A binder for this site on a bacterial DUF2283 domain-containing protein had to cover a chemically mixed surface. Its strands and adjoining loops placed acidic side chains and an arginine beside valine, alanine and proline, and burying such nonpolar groups risks stripping water from their charged neighbours. All structures and effects on binding reported here came from computation rather than experiment.

Target sequence: MDAISILQKSEQVSWDYDDEADVLYVSIGEPLPAVGVDIGDGMVLRYDETHNALVGLTVVGLRARLQQELNPTKG

Starting minibinder: MEKLYKFIFKVKSVKEKRKIYIVLHLEISKEGIKLKSLYFDKKNRIFYANIYTEDLNKLLRILKKYGIKYEKIEELKQ

The 78-residue binder presented its first helix, from Val14 to Ser29, to a surface running from target Asp18 and Glu20 to Val35 and Gly36. Its second strand lay along target residues 32 to 34, while Arg45 and Tyr52 of its third strand reached target Glu20 and Pro33, respectively.

## Variant 1: L26K

Predicted engagement of the target intensified with L26K, relative to the starting design. Leu26, on the binder's first helix, had rested against target Asp38 and Val44. Lysine kept both contacts and added a salt bridge to Asp38, probably suiting this spot because it combines a hydrocarbon stem with a charged tip. This variant became the current lead.

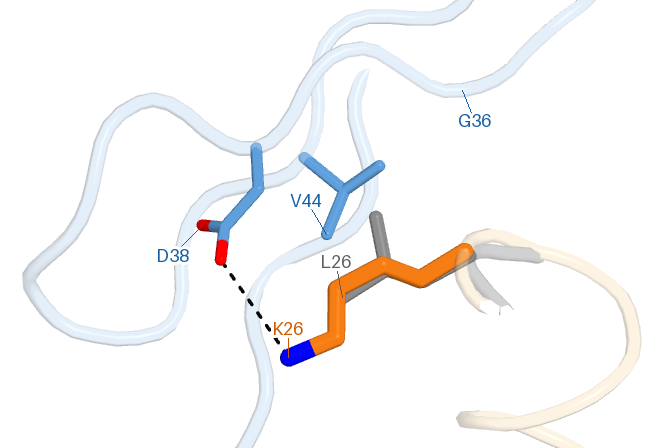
The L26K site, with the old side chain in gray, the new one in orange, and target Gly36, Asp38 and Val44 in blue. In every panel, a dashed line is a polar contact in that particular model; the text goes by what most predictions agree on, which may be fewer bonds.

## Variant 2: L35I

With L35I included, the binder was expected to underperform the current lead. This second-strand position kept its main-chain hydrogen bond to target Ala34 but lost the backbone hydrogen bond involving target Arg46, and binder Ser29 parted from target Val35. Isoleucine branches close to the backbone and may have shifted the strand, at a cost that new contacts from binder Lys17 and His25 did not repay.

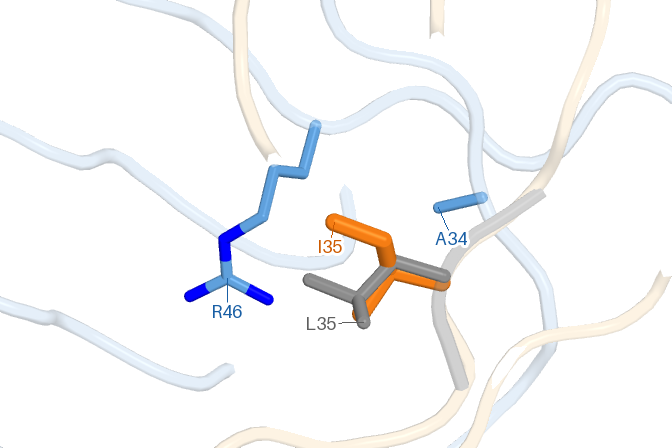
L35I beside target Ala34 and Arg46.

## Variant 3: K17Y

Modelled binding under K17Y was severely impaired. Lys17, on the binder's first helix, had formed salt bridges with target Asp18 and Glu20 and touched Ala21. The variant could not be placed reliably, so its contacts were unknown, but a neutral aromatic ring was presumably a poor replacement for a cation between carboxylates.

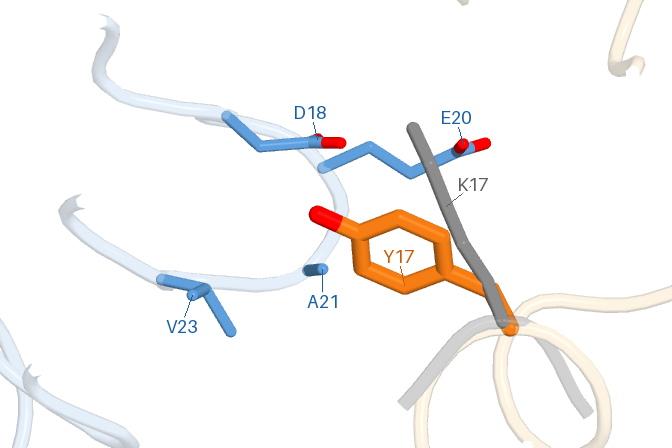
K17Y, superimposed on the earlier design's pose, with target Asp18, Glu20, Ala21 and Val23.

## Variant 4: H25Q/L35W

The paired substitution H25Q/L35W produced a steep decline in predicted binding. On the helix, Gln25 gave up histidine's contacts with target Tyr25 and Arg46, touching Val44 and hydrogen bonding to Thr58. On the strand, Trp35 retained the backbone hydrogen bonds and spread over target Val35, Gly36 and Arg46. Meanwhile, binder Tyr21 lost its packing against target Asp18, as did binder Lys36 against target Leu32. The bulky indole may have displaced its surroundings, although the effects of the two substitutions could not be separated.

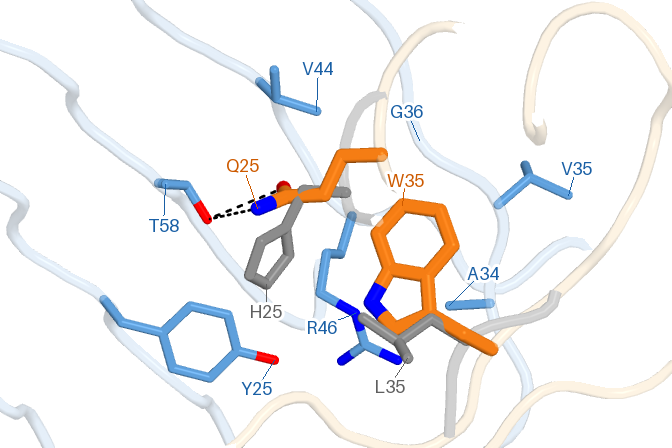
H25Q/L35W among target Tyr25, Ala34, Val35, Gly36, Val44, Arg46 and Thr58.

## Variant 5: K34G

Computed engagement of the target waned sharply with K34G. In the current lead, Lys34 of the second strand lay against target Pro33 and Ala34 and formed a salt bridge with Glu49. No dependable complex emerged for the variant. Glycine removed the side chain altogether and may also have loosened the strand.

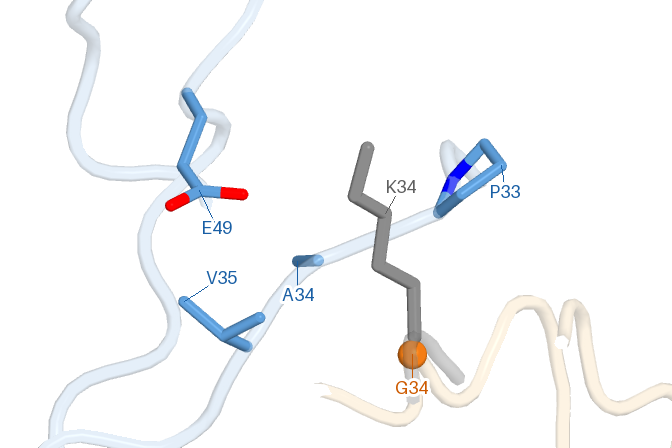
K34G with target Pro33, Ala34, Val35 and Glu49.

## Variant 6: R18W

A binder carrying R18W was predicted to fall short of the current lead. Arg18, on the binder's first helix, had touched target Ala21, and tryptophan kept that contact while adding a hydrogen bond to the alanine backbone. The contacts therefore did not explain the decline.

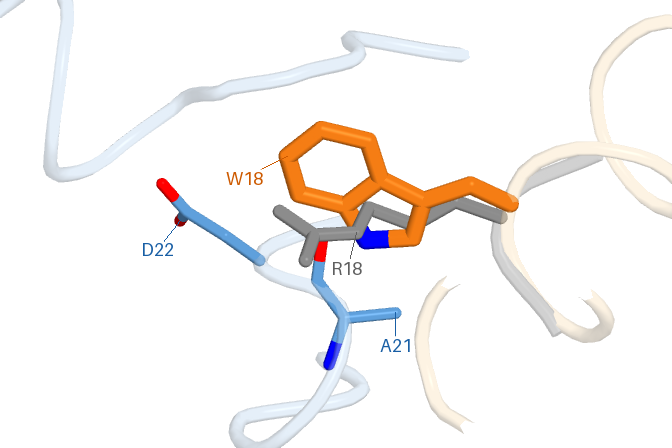
R18W near target Ala21 and Asp22.

## Variant 7: S29L

Under S29L, predicted binding was greatly impaired. Ser29, on the binder's first helix, had sat against target Val35 and Gly36 and hydrogen bonded to the Gly36 backbone. Leucine preserved the packing but had no hydroxyl to make that bond. The backbone hydrogen bond between binder Leu35 and target Arg46 also disappeared, suggesting that the larger side chain disturbed the neighbouring strand.

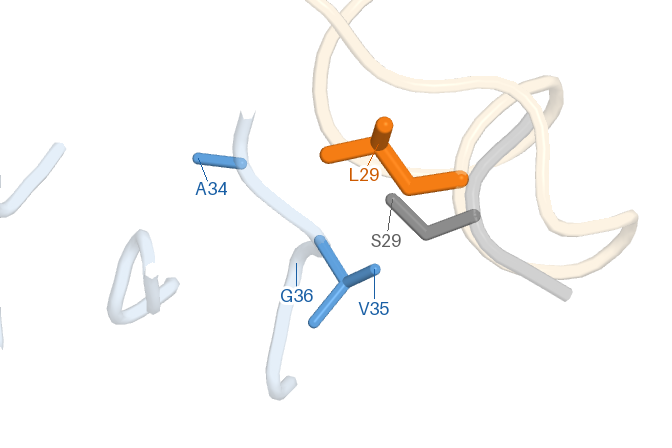
S29L alongside target Ala34, Val35 and Gly36.

## Variant 8: L35Y

Introducing L35Y led to a large decline in modelled binding. Binder Leu35 had tied the second strand to target Ala34 and Arg46 through backbone hydrogen bonds, whereas the variant's position on the target remained uncertain. Since tyrosine offers the same backbone groups, its ring was plausibly the wrong shape for this strand pairing.

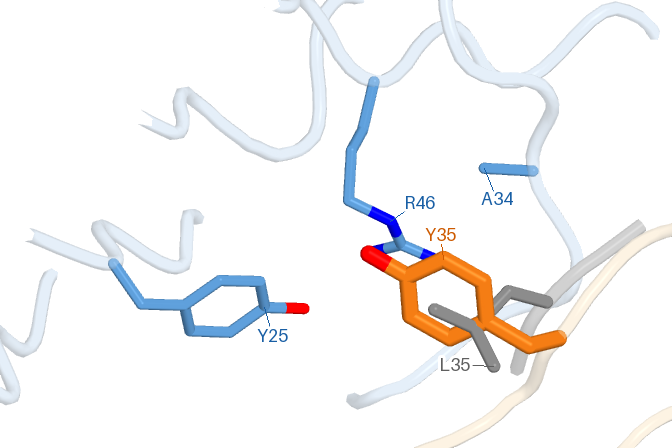
L35Y with target Tyr25, Ala34 and Arg46.

## Variant 9: K36M

Predicted engagement persisted essentially unchanged with K36M. At this second-strand position, methionine lay along target Pro31, Leu32 and Pro33 just as lysine had, which suggested that the contact relied on a long, flexible chain more than on charge. The current lead retained Lys36.

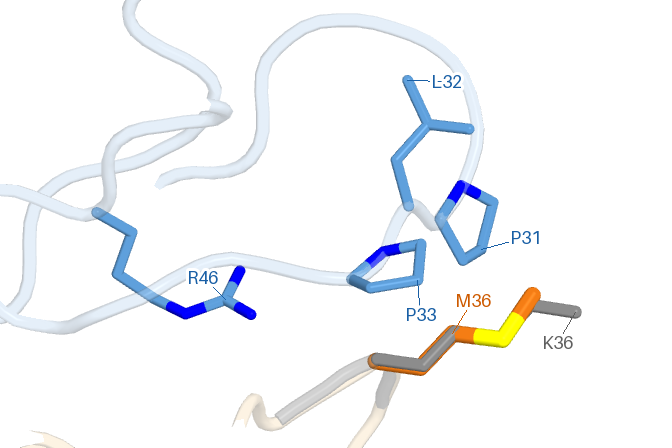
K36M beside target Pro31, Leu32, Pro33 and Arg46.

## Variant 10: K34Y

With K34Y present, the binder was expected to trail the current lead by a wide margin. Tyrosine still touched target Pro33, but exchanged Ala34 for Val35 and replaced the Glu49 salt bridge with a hydrogen bond. Binder Lys36 also lost contact with target Leu32 and Pro33. Taken with the glycine result, this suggested that lysine's charge or slender shape helped to seat the strand.

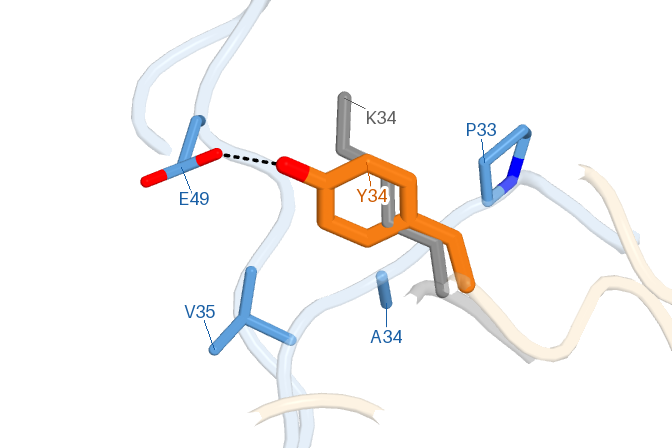
K34Y near target Pro33, Ala34, Val35 and Glu49.

## Variant 11: H25N

Computed binding under H25N was improved. Binder His25 had contacted target Tyr25, Arg46 and Thr58, while the smaller asparagine packed against Thr58 alone and hydrogen bonded to it. A bond to Thr58 had also appeared in several unfavourable variants, so the compact fit of the amide may have mattered as much as the bond itself. H25N joined L26K in the current lead.

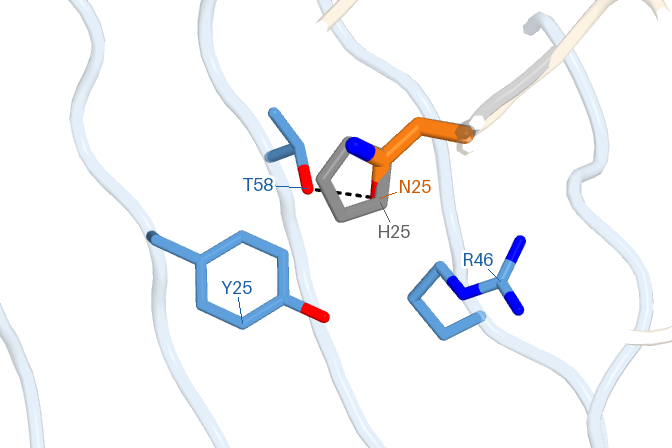
H25N with target Tyr25, Arg46 and Thr58.

## Variant 12: K17N

The substitution K17N brought a pronounced decline in predicted binding. No trustworthy bound arrangement was obtained. Asparagine, although polar, lacked the reach and charge with which lysine had paired with target Asp18 and Glu20. As with tyrosine, the loss of those salt bridges was the likely cause.

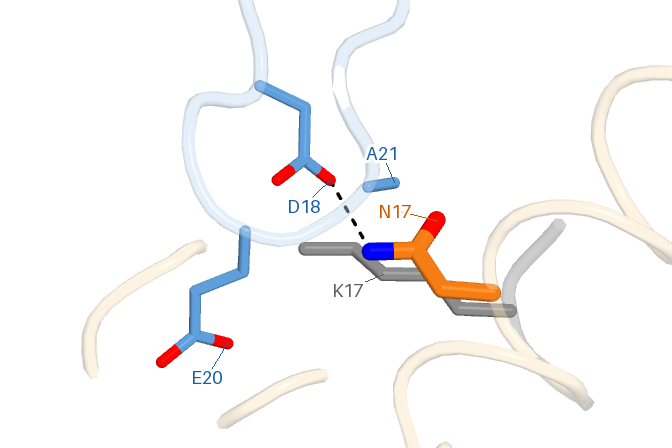
K17N beside target Asp18, Glu20 and Ala21.

## Variant 13: Y52F/I68V

Modelled engagement of the target strengthened with Y52F/I68V. Phe52, on the binder's third strand, rested on target Pro33 as tyrosine had, and binder loop position 68 made no persistent target contact with either side chain. The unchanged contacts left the gain unexplained, and neither substitution was tested alone. Both were carried into the current lead.

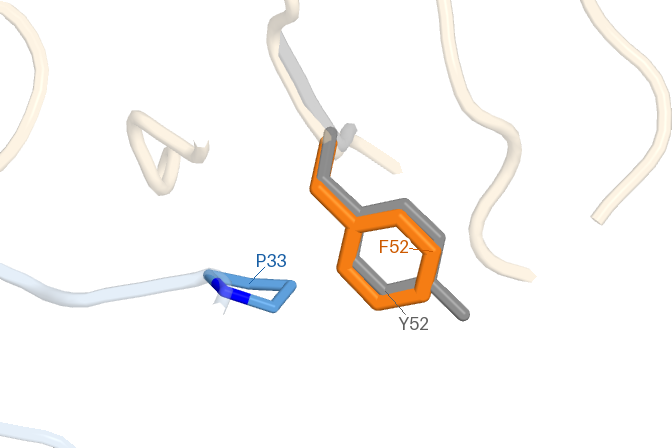
Y52F next to target Pro33.

## Variant 14: S29A

A binder containing S29A was predicted to perform far below the current lead. Alanine still touched target Gly36 but lost the hydrogen bond to its backbone and the contact with Val35, while binder Arg18 parted from target Ala21. Because both a small and a large nonpolar replacement had fared badly, the serine hydroxyl appeared to be the important feature.

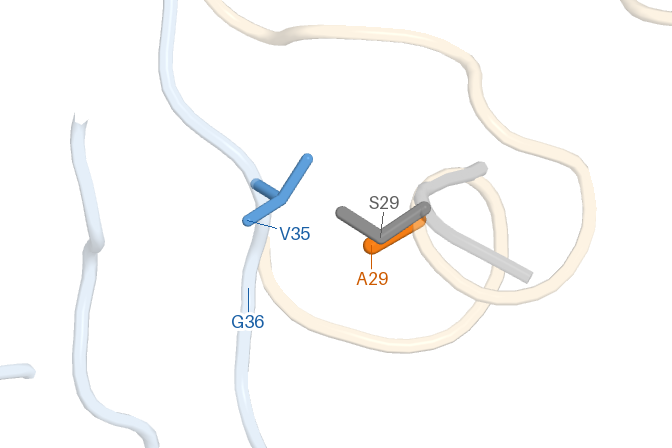
S29A alongside target Val35 and Gly36.

## Variant 15: Y21M

Under Y21M, computed binding was heavily impaired. Tyr21, on the binder's first helix, had covered target Asp18, Ala21 and Val23 and hydrogen bonded to Asp18. Methionine kept the packing and reached target Tyr25, but the hydrogen bond was gone. Binder Asn25 also lost its hold on target Thr58, and binder Lys17 its contact with target Ala21, so the tyrosine may have helped to position the helix as a whole.

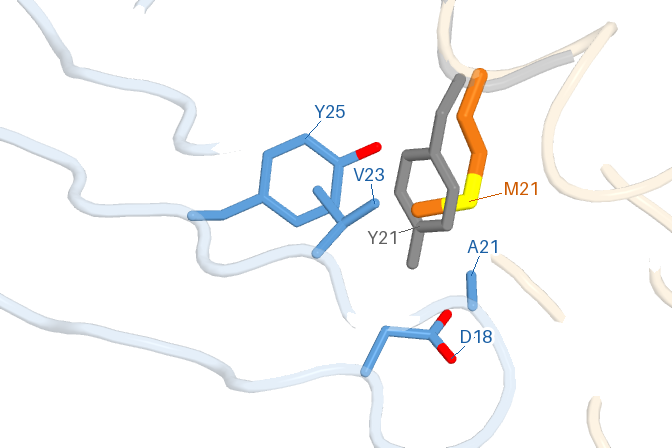
Y21M among target Asp18, Ala21, Val23 and Tyr25.

## Variant 16: N25T/S29P

Combining N25T/S29P resulted in a large drop in predicted binding. Binder Asn25 had hydrogen bonded to target Thr58 and, in this lead, shared a backbone hydrogen bond with Arg46, while binder Ser29 had bonded to target Gly36. The variant could not be positioned with any certainty. Proline lacks the serine hydroxyl and tends to distort helices, and threonine is also a modest helix former, so either substitution or both could have been responsible.

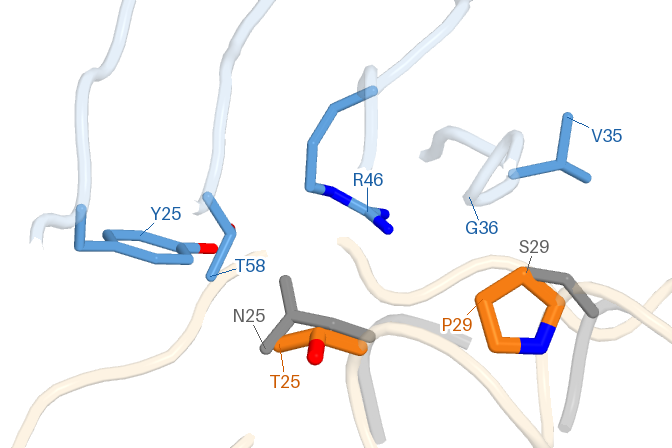
N25T/S29P, superimposed on the earlier design's pose, with target Tyr25, Val35, Gly36, Arg46 and Thr58.

## The resulting design and the preferences of the site

The best design was variant 13, which carried H25N/L26K/Y52F/I68V. It was predicted to bind far better than the starting design, and its interface was modelled with confidence.

Final sequence: MEKLYKFIFKVKSVKEKRKIYIVLNKEISKEGIKLKSLYFDKKNRIFYANIFTEDLNKLLRILKKYGVKYEKIEELKQ

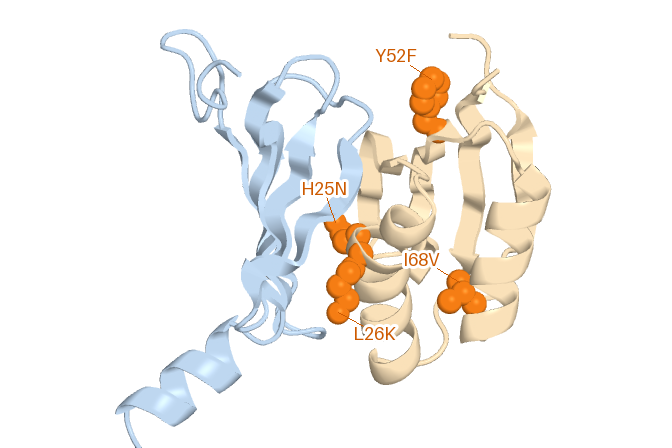
The whole final complex, with the target in pale blue, the binder in pale orange and the side chains that differ from the start as orange spheres.

The predictions favoured a binder helix whose side chains each met a specific polar partner on the target. Lysine at position 17 paired with target Asp18 and Glu20, and lysine at 26 with target Asp38. Tyrosine at 21 supplied both packing and a hydroxyl for target Asp18, a compact asparagine at 25 met target Thr58, and serine at 29 reached the backbone of target Gly36. Binder Val14 and Arg45 also contacted target Glu20 but were never varied.

On the binder's strands, the predictions favoured lysine at 34 and leucine at 35, where the backbone paired with target Ala34. Position 36 accepted either lysine or methionine, and phenylalanine at 52 was supported only in combination with valine at 68. They argued against removing the charge at 17 or 34, giving up the hydroxyl at 21 or 29, placing tryptophan at 18, or putting a β-branched or aromatic residue at 35.